The target is FMN reductase (NADPH) from Actinomycetes.

Target sequence: MSSIVGVVAGPEPGGRTAAAVAGILAGAEKAGDSTRLIELSQTPFDEVTAAFAEADAVVFGSPVYRAGHTASLKALLEATERGKWGEKTAPLQGKAAAVVLTGATGHHFLAVDGLRSVLAGFFAVQVLSPGLYLDHSGYVDRNTLTDDSAELAAAHGRALSDLTTAVRSSEALRSITPVV

Starting minibinder sequence: SDEELYERLAKRFYNYAKAMGFTKNVEEKAKEQGYEMFEYIKNGGTDLKALIKKLLKKYLIEFNDEDLEEMDDEELDDVAENMAEDIEDYLAKR

The predicted pose of the binder on its target:
């Protein structure tokens, strides 16, 4: 059993991004993991990074603004230490992650690679490939995924559960640290 | 109360502006936008999405020389829709 925390990085609680993150977490729950969802808009960064430290994996969810994830998520990641440059903590080290971005249409689907690149490269997190991107066609309404999208999100959650177990069982994977 | 509604509207504009990466005059503009939305609702206005989109476009035009690029019409439409839905959910629960 792994512990997985989802972070919803939209400007307000709920909505399409929260539904997408919850869908991934539901897949992990079915695989036997415990889950927790955090609304970034309502949670101090110190509390979020403490949750990272306690979890085995993180699901990062954000709407697409200006072809990328939110400025709030960027700020959270800038506030998250990596055990470098005099830093005393590294709450994402040795963790797995999954990414989901949401947008109006599919033409921004490649925006997920920007966030995955930061997590994998700068934080040395083991990030599930590919990232998930959902546009409005993946939803019945602002809070509800279509059956097909819920199945897809759950498949990503199950895959994240497996990835997390692999990371937890591998001293080699847990020992990889950021290069810079 | 009317003050509570206004404060909620201004906060919504503020939170969305911060999430979109606006950095200049965010609080002042959010208060102005919240007040205009409040007046619209008090006067019986019902097309929240259209007003929000209009207000966001004005903000982008005013601060065009900031590092704010590439909010195409589809993205603005989506933001306006999400904000309108958030406000409508609040109004339904009041």
């Amino acid at each position: 059993m792994s512990s997985i925390v989802g972070v919803v990085a939209g400007p307000e609680p709920g909505g399409r991004t929260a539904a997408a993150v919850a869908g991934i977490l539901a897949g992990a729950e079915k695989a036997g993991d415990s889950t927790r969802l955090i609304e970034l808009s309502q949670t101090p960064f110190d509390e979020v990074t403490a949750a990272f430290a306690e979890a085995d994996a993180v699901v990062f969810g954000s709407p697409v603004y200006r072809a990328g994830h939110t400025a709030s998520l960027k700020a959270l990641l800038e506030a998250t230490e990596r055990g470098k440059w005099g830093e005393k903590t590294a709450p994402l080290q040795g963790k797995a992650a999954a990414v989901v971005l949401t947008g109006a249409t599919g033409h921004h689907f490649l925006a997920v690679d920007g966030l995955r690149s930061v997590l994998a490269g700068f934080f040395a997190v083991q990030v599930l490939s590919p990232g998930l991107y959902l546009d409005h066609s993946g939803y019945v309404d602002r809070n509800t995924l279509t059956d097909d999208s819920a199945e897809l999100a759950a498949a990503h959650g199950r895959a994240l559960s497996d990835l997390t177990t692999a990371v937890r069982s591998s001293e080699a994977l847990r020992s990889i640290t950021p290069v810079v | 109360s009317d003050e509570e509604l206004y404060e909620r509207l201004a906060k919504r504009f503020y939170n969305y502006a911060k999430a979109m990466g606006f950095t200049k005059n965010v609080e002042e503009k959010a208060k102005e936008q919240g007040y205009e939305m409040f007046e619209y609702i008090k006067n019986g206005g019902t097309d929240l999405k259209a007003l929000i989109k209009k207000l966001l476009k004005k903000y982008l035009i005013e601060f065009n020389d900031e590092d704010l690029e590439e909010m195409d019409d589809e993205e603005l439409d989506d933001v306006a829709e999400n904000m309108a839905e958030d406000i409508e959910d609040y109004l339904a629960k009041r």

All structures and binding outcomes described here come from computational prediction, and none has been measured.

The first step makes two replacements in the binder, M20Y and E74H. Met20, in helix 1, rests against target Tyr65 and hydrogen-bonds through its backbone to target Arg66, while Glu74, in helix 4, hydrogen-bonds to target Thr105 and His107. In this variant, predicted recognition of the target is far poorer, so the starting design remains the parent sequence. No reliable bound arrangement emerges. Tyrosine may crowd the site or histidine may miss the glutamate's hydrogen bonds, but their effects cannot be separated.

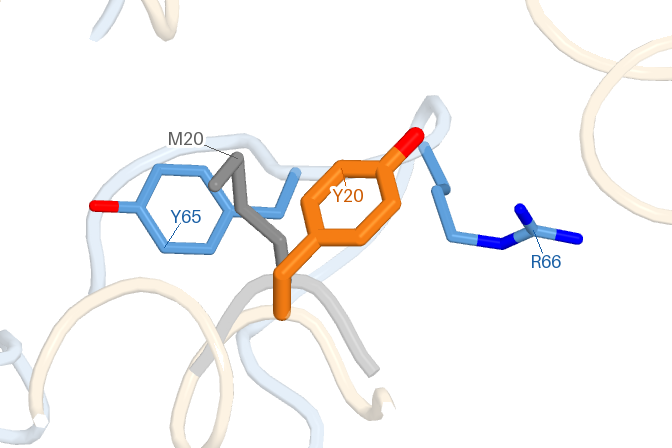
M20Y beside target Tyr65 and Arg66, with the old side chain gray, the new one orange and target residues blue. These views use one predicted model apiece and draw its polar contacts as dashes; the discussion ignores those that don't recur across predictions.

Next come E75P and D86E, both in helix 4. Binder Glu75 lies against target Tyr65 and hydrogen-bonds to the backbone of target Arg66, and binder Asp86 touches target Glu12 and forms a salt bridge with target Arg142. The variant is predicted to be strongly affinity-lowering and is dropped. Its placement is uncertain. Proline, which lacks a backbone amide hydrogen, could distort the helix, though the longer acid at position 86 may contribute.

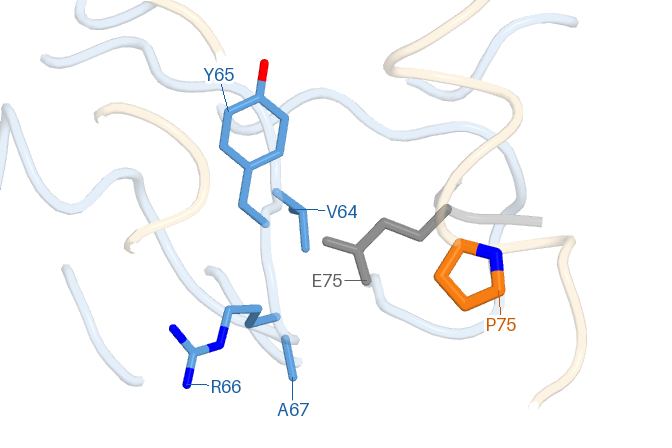
E75P laid onto the parent's pose, near target Tyr65, Arg66 and Ala67.

M20I and N64D alter binder Met20, the neighbor of target Tyr65, and Asn64, a binder loop residue without a lasting target contact. With both applied, binding is expected to stay flat, and the parent sequence stands. Ile20 nestles against target Tyr65 and Arg66 without the backbone hydrogen bond, and binder Asn15 stops packing against target Glu12. Another aliphatic side chain apparently serves about as well as methionine.

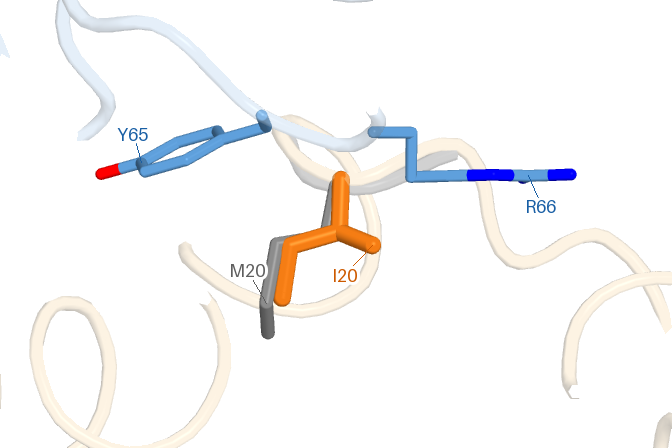
M20I with target Tyr65 and Arg66.

K18Q replaces a helix 1 lysine that only grazes target Ala71. The model expects binding to hold, and the replacement is not kept. Gln18 is just as peripheral, suggesting that the positive charge matters little here.

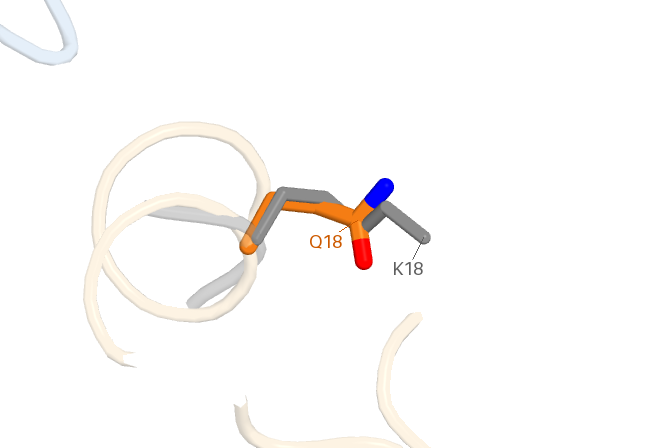
K18Q, with no target residue close enough to draw.

Y16F is paired with D78A. Binder Tyr16 leans on target Pro11 and Glu12, while binder Asp78 touches target Ala104 and His136 and hydrogen-bonds to the latter. All told, the variant is predicted to bind much more weakly and is discarded. It has no dependable pose. Both replacements remove hydrogen-bonding groups and alanine also offers less surface, so either could be responsible.

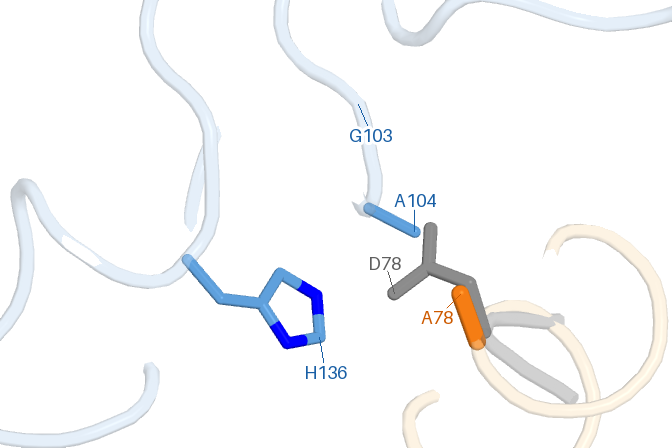
D78A laid onto the parent's pose, near target Gly103, Ala104 and His136.

N15F replaces a helix 1 asparagine that contacts target Pro11 and Glu12 and hydrogen-bonds to that glutamate. The binder's computed hold on the target is looser, and Asn15 stays. The new contacts are uncertain, but a phenyl ring cannot donate the hydrogen bond and is probably a poor neighbor for a carboxylate.

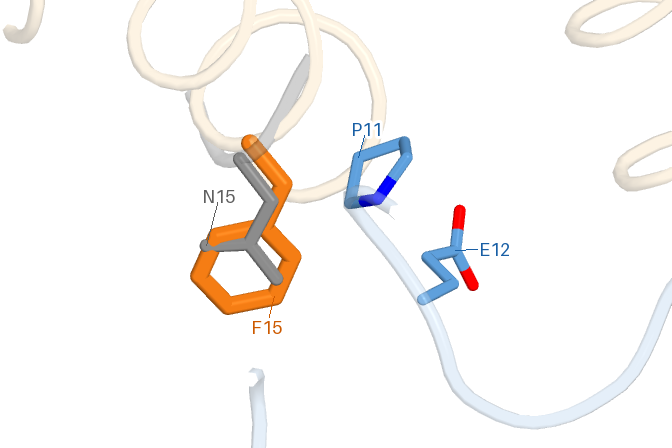
N15F with target Pro11 and Glu12.

E75V and E85Q remove two acids from helix 4. Glu75 meets the target loop at Tyr65 and Arg66, and Glu85 forms salt bridges with target Arg16 and Arg142. Predicted recognition is poorer in this variant, which is set aside. The model cannot place it with confidence. Valine offers no side-chain hydrogen bond and glutamine no salt bridge, and either loss might matter.

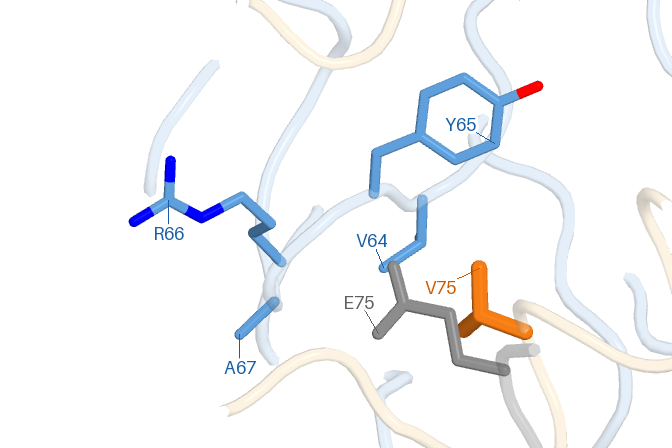
E75V near target Tyr65, Arg66 and Ala67.

N82E changes a helix 4 asparagine that hydrogen-bonds to target Arg16. The variant is predicted to be affinity-enhancing and becomes the parent sequence. Glu82 hydrogen-bonds to target Tyr65 instead, while binder Asn15 loses its packing against target Glu12. The new bond may help, as may a negative charge near the target's arginines in this version of the binder.

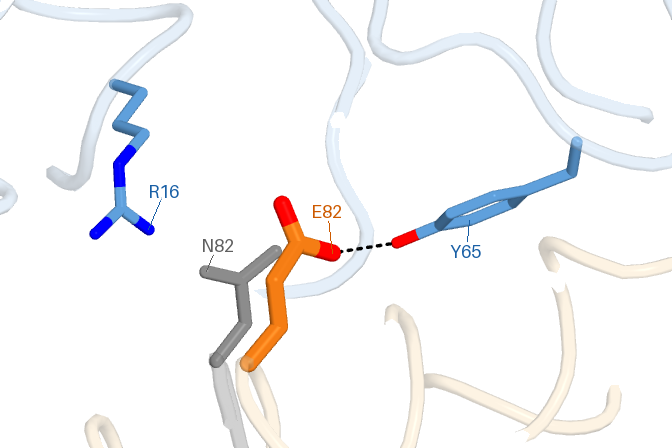
N82E with target Arg16 and Tyr65.

The following step combines E75Q and E85Q. In the new parent, Glu75 hydrogen-bonds to the backbone of target Arg66 and touches target His108, and Glu85 still bridges target Arg16 and Arg142. With these replacements, binding is expected to go down, so neither is kept. Gln75 preserves its predecessor's contacts, whereas Gln85 rests against Arg142 without the salt bridges. Binder Glu82 takes over those arginines and gives up its bond to target Tyr65. This rearrangement suggests that the charge at position 85 matters, although E85Q is not tested alone.

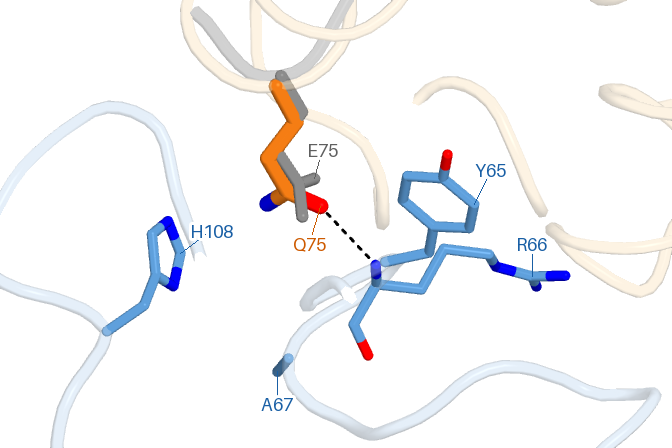
E75Q near target Tyr65, Arg66, Ala67 and His108.

D78Y and E82D sit a turn apart on helix 4. In the parent sequence, Asp78 touches target Ala104 and Glu82 hydrogen-bonds to target Tyr65. The model expects binding to rise, and both are carried forward. Tyr78 spreads across target Tyr65, Gly103, Ala104 and His136, while the shorter Asp82 only brushes target Arg16, Tyr65 and Arg142. The aromatic ring plausibly fills space that aspartate leaves open, but the gain belongs to the pair.

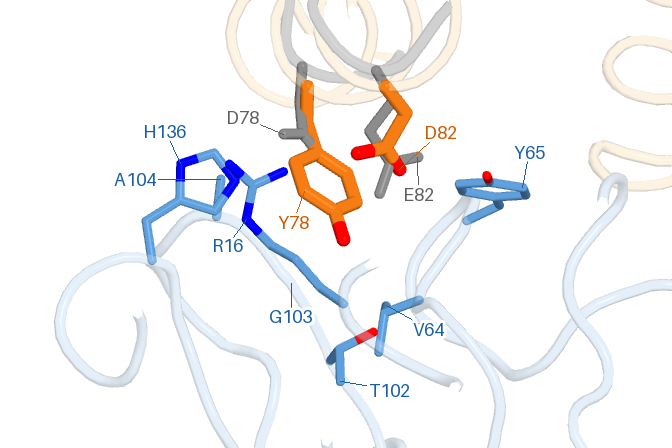
D78Y and E82D among target Arg16, Tyr65, Gly103, Ala104 and His136.

R12M replaces a helix 1 arginine that lies against target Glu12 and forms a salt bridge with it. Overall, the variant is predicted to bind more strongly, and it becomes the parent sequence. Met12 hardly reaches Glu12, but binder Arg8 now supplies the salt bridge. Binder Asp86 also pairs with target Arg142 and no longer sits close to the like charge of Glu12. The benefit therefore seems indirect, arising from better pairing of the surrounding charges.

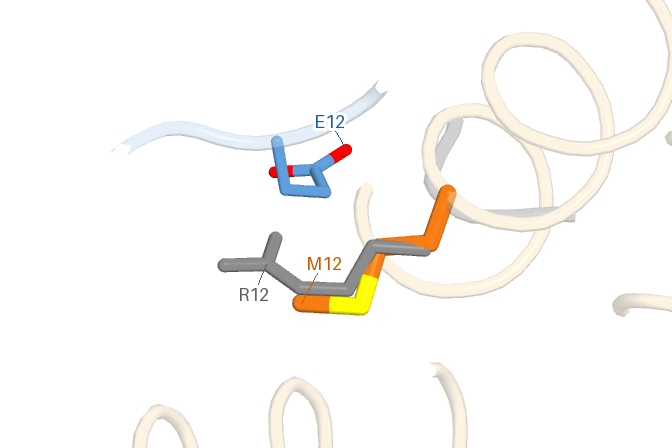
R12M with target Glu12.

A30S comes together with D82N. Binder Ala30, in helix 2, has no persistent target contact, while Asp82 in the current parent forms a salt bridge with target Arg16 and a hydrogen bond with target Tyr65. The modelled grip is neither tighter nor looser, and the parent sequence stands. Ser30 remains off the interface, and Asn82 hydrogen-bonds to both of aspartate's partners, which may offset the lost charge.

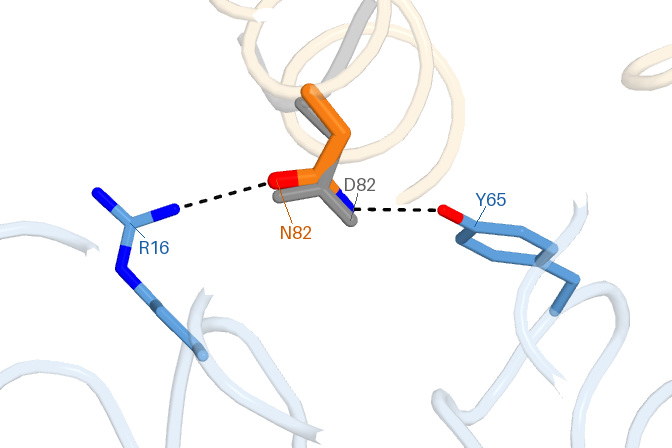
D82N with target Arg16 and Tyr65.

F38L and E69I alter helix 2 and a binder loop. Phe38 makes no regular contact with the target, whereas Glu69 touches target Ala67 and hydrogen-bonds through its backbone to target Arg66. Predicted recognition is poorer, and the pair is dropped. Leu38 stays out of contact. Ile69 rests on Arg66 without the hydrogen bond, and binder Leu68 loses its contact with that arginine. The loop may have shifted, or the smaller residue at position 38 may support the fold less well.

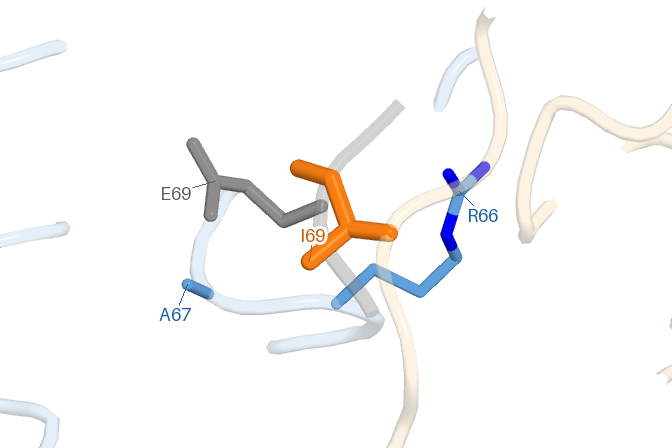
E69I beside target Arg66 and Ala67.

E39D shortens a helix 2 acid that has no stable contact with the target. The variant is predicted to be affinity-preserving and is not adopted. Asp39 is likewise uninvolved, which probably explains why the change goes unnoticed.

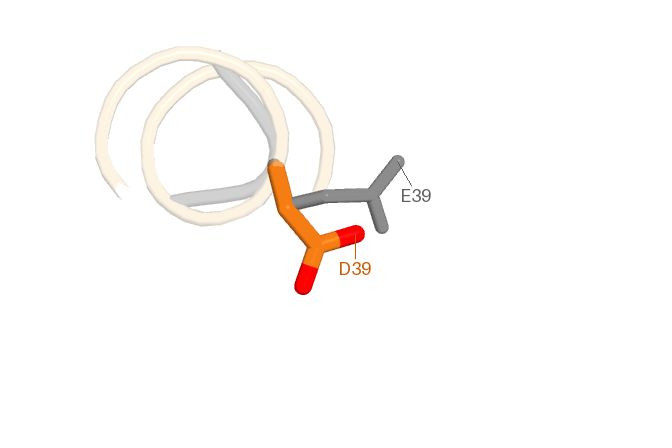
E39D, with no target residue near enough to show.

D82N is now made alone, replacing the aspartate that engages target Arg16 and Tyr65. Binding is expected to stay level, and Asp82 is retained. Asn82 hydrogen-bonds to both partners, binder Tyr78 gains a hydrogen bond to the backbone of target Thr102, and binder Glu69 loses its backbone bond to target Arg66. With Tyr78 and Met12 present, position 82 apparently does not need a charge.

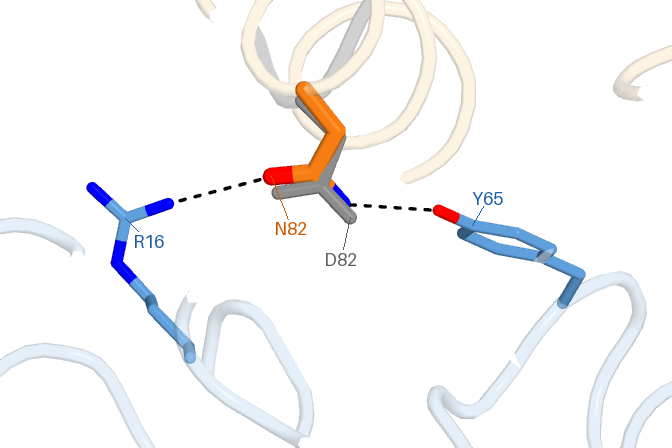
D82N beside target Arg16 and Tyr65.

The best design carries R12M, D78Y and N82D, the last reached by way of glutamate. It is predicted to bind far better than the starting design, with a confidently modelled interface.

Final sequence: SDEELYERLAKMFYNYAKAMGFTKNVEEKAKEQGYEMFEYIKNGGTDLKALIKKLLKKYLIEFNDEDLEEMDDEELDYVAEDMAEDIEDYLAKR

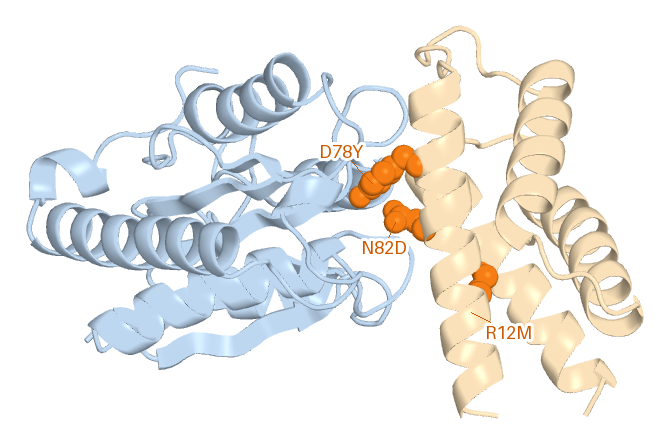
The final complex, with the target pale blue, the binder pale orange and side chains that differ from the start as orange spheres.

The predictions favor a binder that surrounds target Tyr65 with nonpolar and aromatic surface, supplied by Tyr16, Ala19, Met20, Tyr78 and Val79. Isoleucine appears acceptable at position 20, and the ring at position 78, introduced alongside Asp82, extends the packing to target Gly103, Ala104 and His136. Along helix 4, acids at positions 85, 86 and 89 complement target Arg142, with Glu85 also reaching Arg16, while position 82 accepts aspartate or asparagine. Near target Glu12, the favored binder residues are Arg8 for a salt bridge, Asn15 for a hydrogen bond and methionine over arginine at position 12. Binder Leu68, Glu69 and Glu75 engage the target loop at Arg66 and Ala67, and binder Glu74 reaches target Thr105.

The predictions disfavor phenylalanine at binder position 15. On the less direct evidence of paired replacements, they also argue against proline or valine at 75, neutralizing Glu85, and the combinations M20Y with E74H, Y16F with D78A, and F38L with E69I. Mild replacements at the peripheral positions 18, 30 and 39 bring no predicted gain.